Scientist: The target is the GSKIP domain-containing protein from Sistotremastrum, or possibly one domain of it: MGDFYRDEMTRALSEQSYGISAYSISTSSRMDADAEVTILEGSKCTIHLNCNGYKLVAAAPAIPNTTTGVIYENMEELLQAVSPLFLKKRGELLVAKLNSRQRR

The starting nanobody, numbered sequentially, is: QVQLQESGGGLVQPGGSLRLSCIASGRISSSFLLGWFRQVPGKERTFVSGILPFFDETYYVNSVKGRFTISRDRAKNTVYLQMNSLKPEDTAVYYCAAINISKEKIYWGQGTQVTVSS

Predicted complex (target, then binder):
């Protein structure tokens, strides 16, 4: 009831742990949650979740060629936009999945 | 919307070579995996080779490693599959594919037949 955004943020980030260095939930309320996420490139990102979706609020150090304030429908899309190495890891998992189907 | 057009299939003897080409048009982003699948009648399409657009990292199924080479020409929006030392078991319809990794959606070409027979 009061923990929906905290739980959703936790679920989304735990599912993406293969492609990030670390995360923690920094704040939450009935209406939103913030998390600190360290991407594989090294930047520490502040990500905000509310009823509109996921948003990059800040990054330290700043990520070149990244626009803050864009709203994403899910965590995967946000991470792919700010972390080329996340995209690389996700591609590796997809290829592994495709290869495993052939071993049957 | 993404459209893919394959070419380069044909009949070749065992030990021979073919080069497949695939021209991509439409909205291809850095989140797309480009690659090749193949299908024999009565079986599912299976992964052959892929290339990530951002890092150009290449992947191959074990049965083709050392024989097939995937590459791309970014200026022409074209991906290639060089197939060497072909074997009868490589006989299949080969499909070019563009895979939106984030949405797990696959766009397919129409396919090109490769037949390896003496």
């Amino acid at each position: 009831m009061g923990d929906f955004y905290r739980d959703e943020m936790t679920r989304a980030l735990s599912e993406q742990s293969y492609g990030i260095s670390a995360y923690s939930i920094s704040t939450s309320s009935r209406m939103d949650a913030d998390a600190e996420v360290t991407i594989l490139e090294g930047s520490k990102c502040t990500i905000h979740l509310n009823c509109n979706g996921y948003k990059l609020v800040a990054a330290a150090p700043a990520i070149p060629n990244t626009t803050t304030g864009v709203i994403y429908e899910n965590m995967e899309e946000l991470l792919q936009a700010v972390s080329p190495l996340f995209l690389k890891k996700r591609g590796e998992l997809l290829v592994a999945k495709l290869n495993s189907r052939q071993r049957r | 919307q993404v459209q893919l057009q394959e070419s380069g299939g044909g009949l070749v003897q065992p030990g021979g070579s073919l080069r497949l080409s695939c021209i991509a048009s439409g909205r291809i982003s850095s989140s797309f995996l480009l690659g090749w699948f193949r299908q024999v009648p009565g079986k599912e399409r299976t992964f052959v080779s892929g290339i990530l657009p951002f890092f150009d990292e290449t992947y191959y199924v074990n049965s083709v490693k050392g024989r097939f080479t995937i590459s791309r020409d970014r200026a022409k929006n074209t991906v290639y599959l060089q197939m060497n030392s072909l074997k009868p078991e490589d006989t299949a319809v080969y499909y070019c594919a563009a895979i939106n990794i984030s949405k797990e959606k696959i766009y397919w070409g129409q396919g090109t037949q490769v037949t390896v027979s003496s």

Colleague: Every structure and outcome here is a computed prediction, with no binding measurements behind it.

Scientist: Could S30G with S102N cost the binder some of its grip on the target?

Colleague: No, the predicted grip stays about as before. In CDR1, serine and glycine at position 30 both just graze the target's L87. In CDR3, S102 only brushes the target's Q80 and R90, whereas the longer asparagine hydrogen-bonds to Q80. The binder's E57 also settles against the target's K88. These additions bring no net gain, so the starting design remains our template.

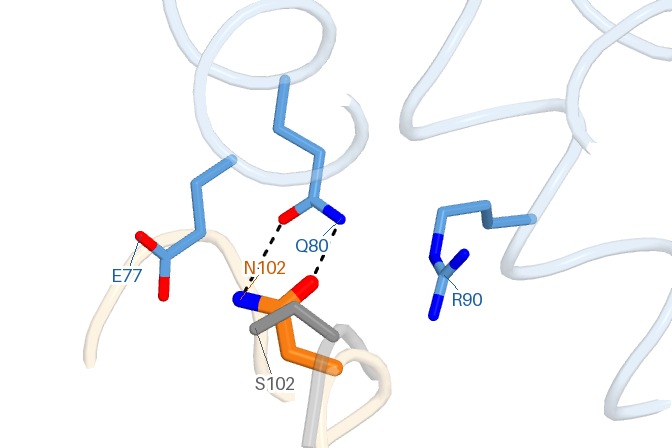
S102N near the target's E77, Q80 and R90, with the old side chain gray, the new one orange and target residues blue. Throughout, dashed lines are the polar contacts of just the one model drawn; some don't hold up in repeat predictions, and the text doesn't count them.

Scientist: Would I101H disrupt binding?

Colleague: Yes, predicted binding is disrupted. The binder's I101, in CDR3, rests against the target's L87, R90 and G91, and its backbone hydrogen-bonds to R90. With histidine, the binder cannot be placed reliably. A polar ring probably suits this patch less than a branched hydrocarbon does. We keep isoleucine.

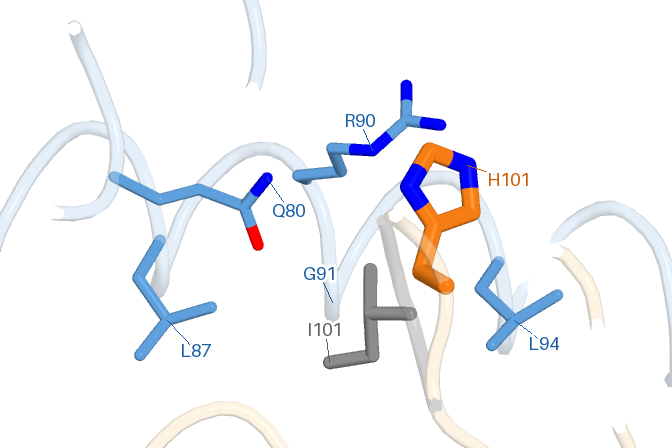
I101H overlaid on the template's pose, with the target's Q80, L87, R90, G91 and L94.

Scientist: How would you classify Y59I for affinity: enhancing, neutral or detrimental?

Colleague: Detrimental, in the prediction. The CDR2 tyrosine lies against the target's E92 and V95, and the isoleucine variant has no dependable pose. Isoleucine is hydrophobic too, so the ring's reach or flat face may be what matters. The tyrosine stays.

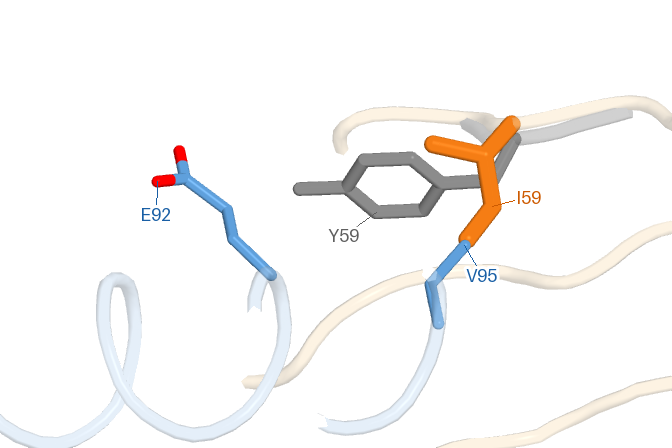
Y59I overlaid on the template's pose, beside the target's E92 and V95.

Scientist: Does L33T with Y59R sacrifice binding strength?

Colleague: Yes, predicted strength is sacrificed. The binder's L33, in CDR1, lightly touches the target's G91 and V95, and threonine is shorter and more polar. Arginine at 59 could in principle pair with the target's E92, but it gives up the ring beside V95. The pose becomes uncertain, and neither mutation can be blamed alone. Both are dropped.

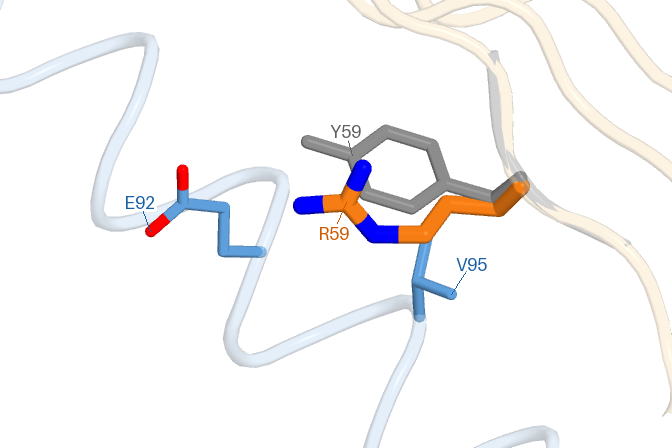
Y59R overlaid on the template's pose, beside the target's E92 and V95.

Scientist: Could L52V with Y59D loosen the grip?

Colleague: Yes, the modelled grip loosens. Valine shortens a CDR2 side chain that leans on the target's K88, while aspartate at 59 would put a negative charge near the target's E92. Either could hurt, and without a trustworthy pose that remains inference. The template is unchanged.

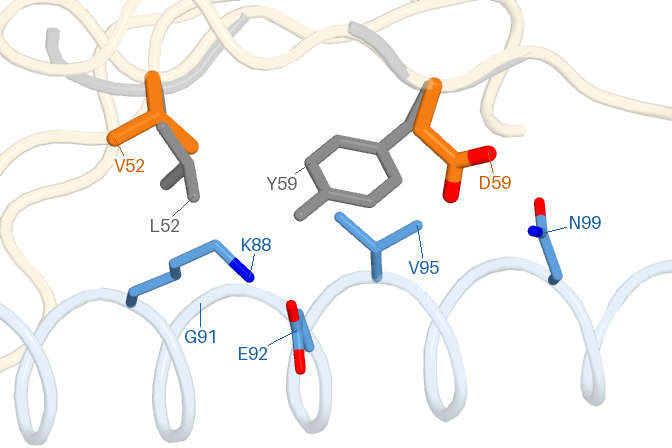
Y59D and L52V overlaid on the template's pose, with the target's K88, G91, E92, V95 and N99.

Scientist: Would F54L with S102V disrupt binding?

Colleague: No, it greatly enhances predicted binding. Leucine at CDR2 position 54 keeps phenylalanine's contact with the target's P84. Valine at 102 sits firmly against the target's Q80, which serine only skimmed, and its backbone hydrogen-bonds to the target's R90. The binder's L33 also closes onto the target's V95, and its E57 onto K88. A snugger CDR3 is a plausible reason, but this step cannot divide the credit. Both mutations enter the template.

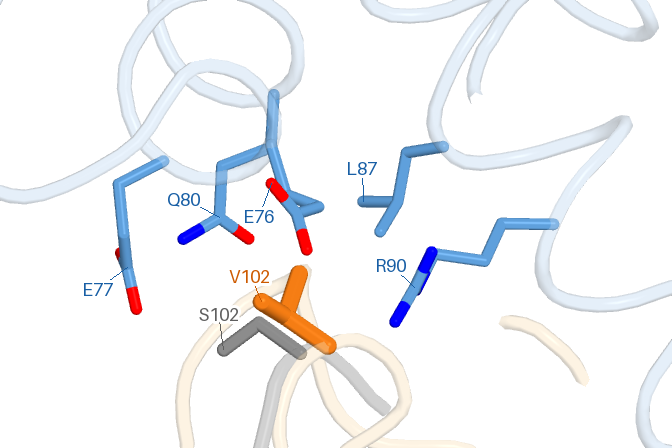
S102V among the target's E76, E77, Q80, L87 and R90.

Scientist: Is S31G enhancing, neutral or detrimental for affinity?

Colleague: Enhancing, as computed. The CDR1 serine presses on the target's L87, while glycine only grazes L87 and Q80. The binder's L33 now reaches the target's L94, although its I101 loses the backbone hydrogen bond to R90. Removing the side chain may let the loop settle more comfortably against the helix. G31 is carried forward.

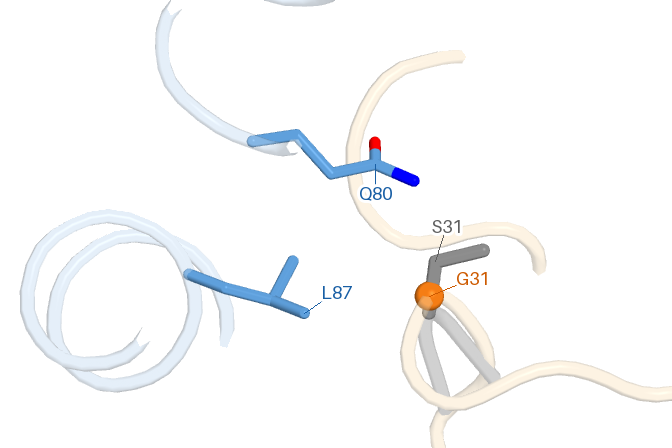
S31G beside the target's Q80 and L87.

Scientist: Does I101R sacrifice strength?

Colleague: Yes, a great deal of predicted strength is lost, and no convincing pose emerges. Isoleucine's fit against the target's L87, R90 and G91 is traded for a long, positive side chain that may repel R90. Together with the histidine result, this suggests the site prefers something nonpolar. I101 stays.

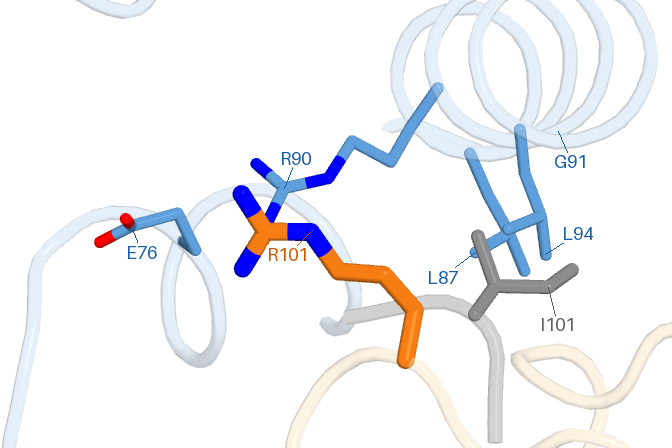
I101R overlaid on the template's pose, with the target's E76, L87, R90, G91 and L94.

Scientist: Could I99F cost the binder some grip?

Colleague: Yes, the grip is predicted to loosen. In CDR3, I99 touches the target's L94, and phenylalanine extends that to L98. The binder's I101 regains its backbone bond to the target's R90, while its E104 gains a salt bridge to R90 but stops nestling against L94. The contacts don't explain the decline, though the ring may crowd its neighbors. We keep I99.

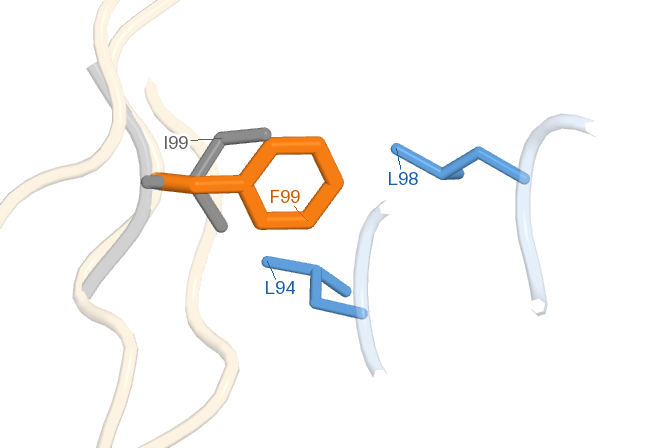
I99F beside the target's L94 and L98.

Scientist: Would L33H disrupt binding?

Colleague: Yes, predicted binding is severely disrupted. In the template, the binder's L33 lies against the target's L94 and V95, both hydrophobic. The histidine variant has no reliable placement, perhaps because its ring nitrogens would be shielded from water without finding hydrogen-bond partners. Leucine is retained.

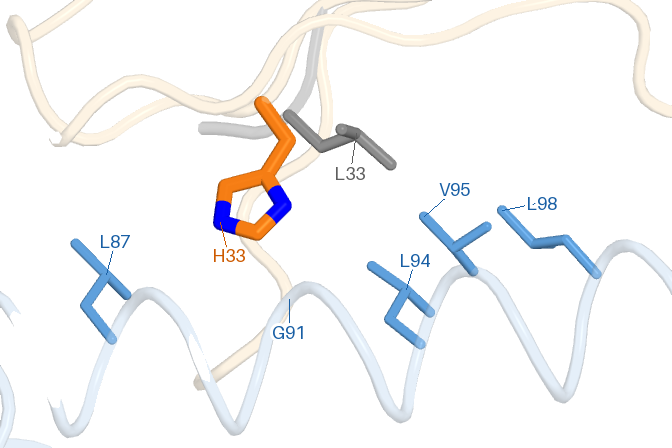
L33H overlaid on the template's pose, with the target's L87, G91, L94, V95 and L98.

Scientist: And F55D: enhancing, neutral or detrimental?

Colleague: Enhancing for predicted affinity. This CDR2 phenylalanine covers the target's P84, L85 and K88. Aspartate gives up that packing and forms a salt bridge with K88, which the binder's E57 already pairs with. The binder's L54 also comes to rest against that lysine. Matching the charge seems to be worth more here than covering surface. D55 joins the template.

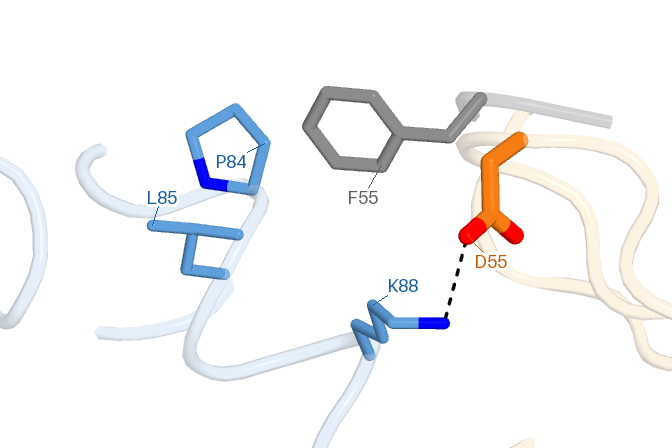
F55D near the target's P84, L85 and K88.

Scientist: Does Y59F with I101F sacrifice strength?

Colleague: Yes, predicted strength falls sharply. The binder's F59 keeps tyrosine's contact with the target's V95. Its F101 keeps the target's L87, R90 and G91, adding L94 and a backbone bond to R90. However, the binder's V102 loses its own backbone bond to R90 and its contact with the target's E76, and framework T46 parts from the target's Q102. Bulk at 101 may shift the binder, but the missing hydroxyl at 59 could matter too. Neither mutation is kept.

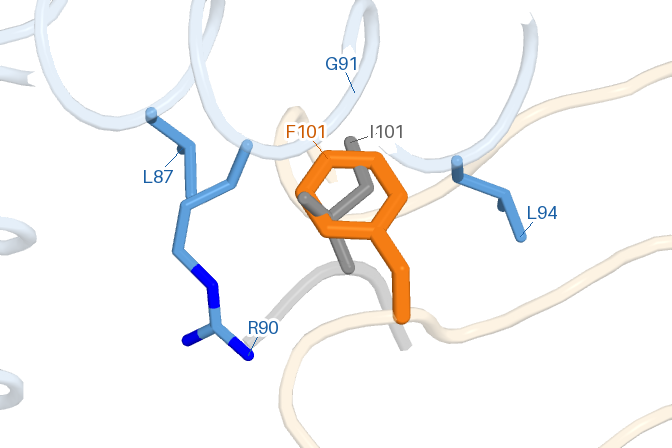
I101F among the target's L87, R90, G91 and L94.

Scientist: Could S30I with P53V loosen the grip?

Colleague: No, the computed grip is much as before. Isoleucine at 30 makes real contact with the target's L87. In CDR2, P53 only skims L87, and valine has no consistent partner. The binder's L54 gains L87, its L52 swaps the target's G91 for K88, and its L33 loses the target's L94. Gains and losses seem to cancel, and the template stands.

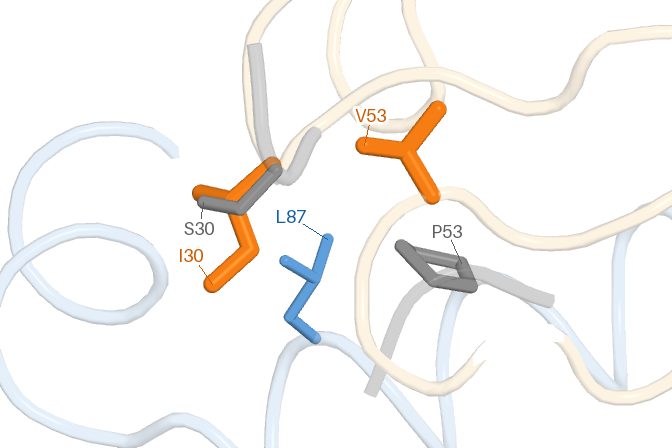
S30I and P53V with the target's L87.

Scientist: Would D55I disrupt binding?

Colleague: Yes, binding is predicted to weaken. Isoleucine trades the salt bridge to the target's K88 for packing against P84, L87 and K88. The binder's L52 and L54 gain L87 and its E57 leans on K88, but its L33, F47 and L52 lose the target's V95, N99 and G91, respectively. As with phenylalanine, hydrophobic contact here appears a poor substitute for the charge pair. D55 stays.

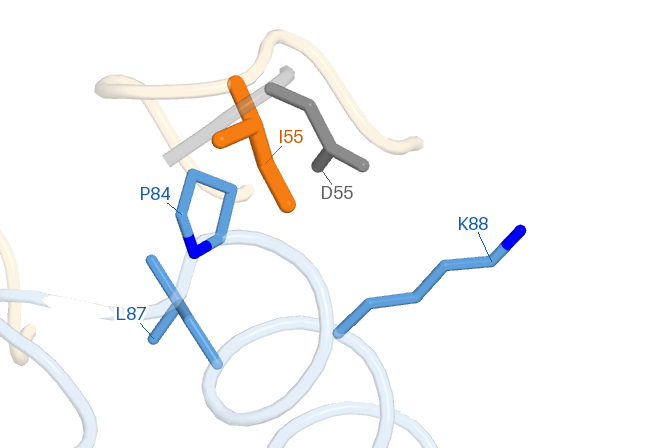
D55I with the target's P84, L87 and K88, the template laid onto the variant's pose.

Scientist: How would you classify S30I with G31M?

Colleague: Detrimental to modelled affinity. The binder's I30 meets the target's L87 and its M31 meets Q80, where the old residues made only glancing contact. Framework E44 gains a salt bridge to the target's R101, and the binder's I101 recovers its backbone bond to R90. These gains don't account for the loss. Since S30I appeared harmless alongside P53V, and glycine beat serine at 31, I suspect the methionine, though it isn't isolated. We keep neither.

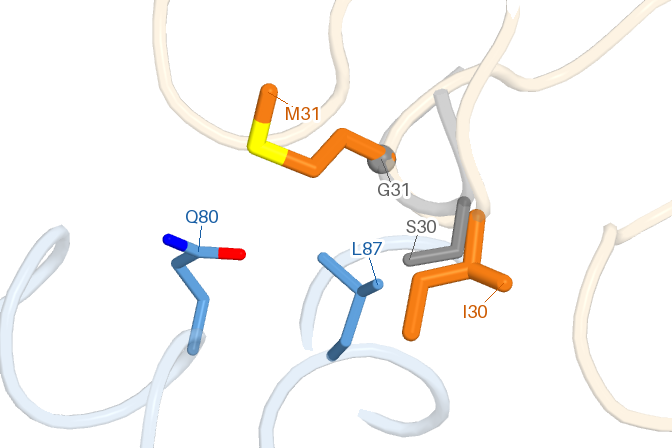
G31M and S30I beside the target's Q80 and L87.

Scientist: Does S30L sacrifice strength?

Colleague: No, predicted strength is essentially preserved. Leucine, like serine, hardly reaches the target's L87. The binder's position 30 seems to lie at the rim of the interface, where side-chain size matters little. The template keeps serine.

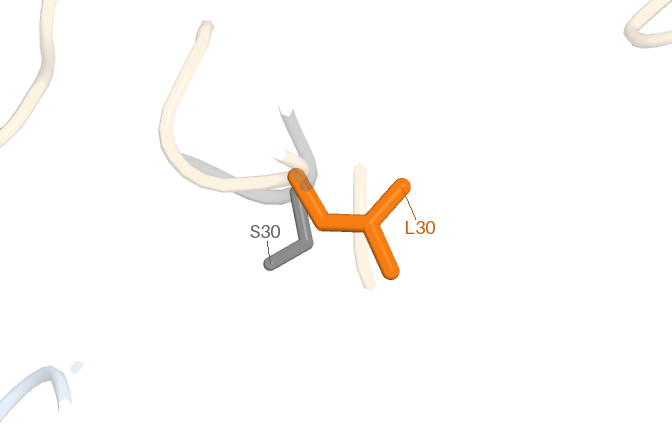
S30L, with no target residue close enough to be drawn.

Scientist: Could L33F with D55G cost the binder some grip?

Colleague: Yes, the predicted grip loosens greatly. Phenylalanine at 33 keeps the target's L94 and V95 and adds L98, but glycine at 55 abandons the K88 salt bridge and makes no lasting contact. Losing that charge pair probably contributes, and the larger ring may also fit badly. Both mutations are dropped.

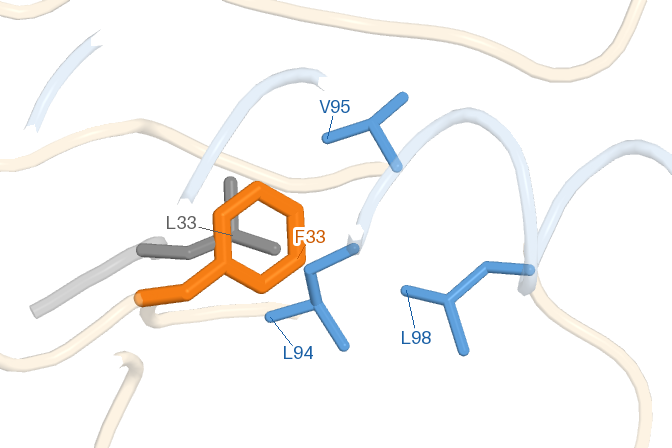
L33F beside the target's L94, V95 and L98.

Scientist: Which design comes out best overall?

Colleague: The template carrying S31G, F54L, F55D and S102V. It is predicted to bind far better than the start, with a confidently modelled interface: QVQLQESGGGLVQPGGSLRLSCIASGRISSGFLLGWFRQVPGKERTFVSGILPLDDETYYVNSVKGRFTISRDRAKNTVYLQMNSLKPEDTAVYYCAAINIVKEKIYWGQGTQVTVSS

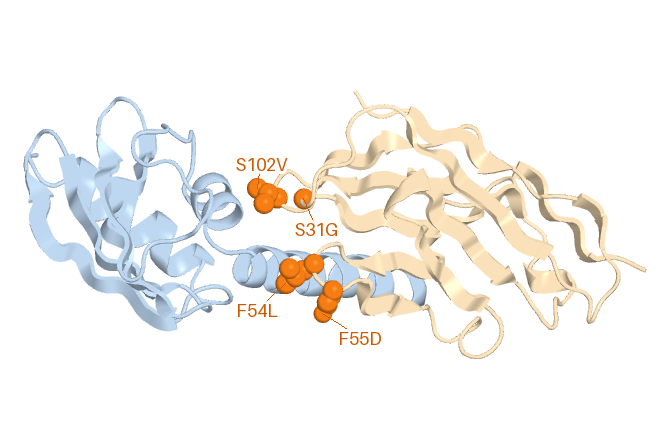
The final complex, with the target pale blue, the binder pale orange and side chains that differ from the start as orange spheres.

Scientist: What does this target want from a binder?

Colleague: The predictions favor moderately sized hydrophobic side chains along its helical surface: the binder's L33 and I99 at the target's L94, I101 against L87, R90 and G91, and Y59 on V95. They also favor the pairing of L54, at the target's P84 and K88, with V102, which touches E76 and Q80 and bonds to R90 through its backbone. Framework F37, T46, F47 and V61 cover the target's stretch from V95 to Q102, though no step varies them.

Around that core, the predictions favor complementary charges, especially the binder's D55, alongside E57, at the target's K88. The binder's K103 and E104 likewise pair with the target's E77 and K97. Glycine does best at binder position 31, while 30 is tolerant.

They disfavor histidine at 33, histidine or arginine at 101, and giving up the acid at 55. Every variant lacking Y59 fares worse, as does every one with phenylalanine at 33, 99 or 101, although most of those carry another mutation. Extra contact from a bulkier side chain is no guarantee of better predicted binding.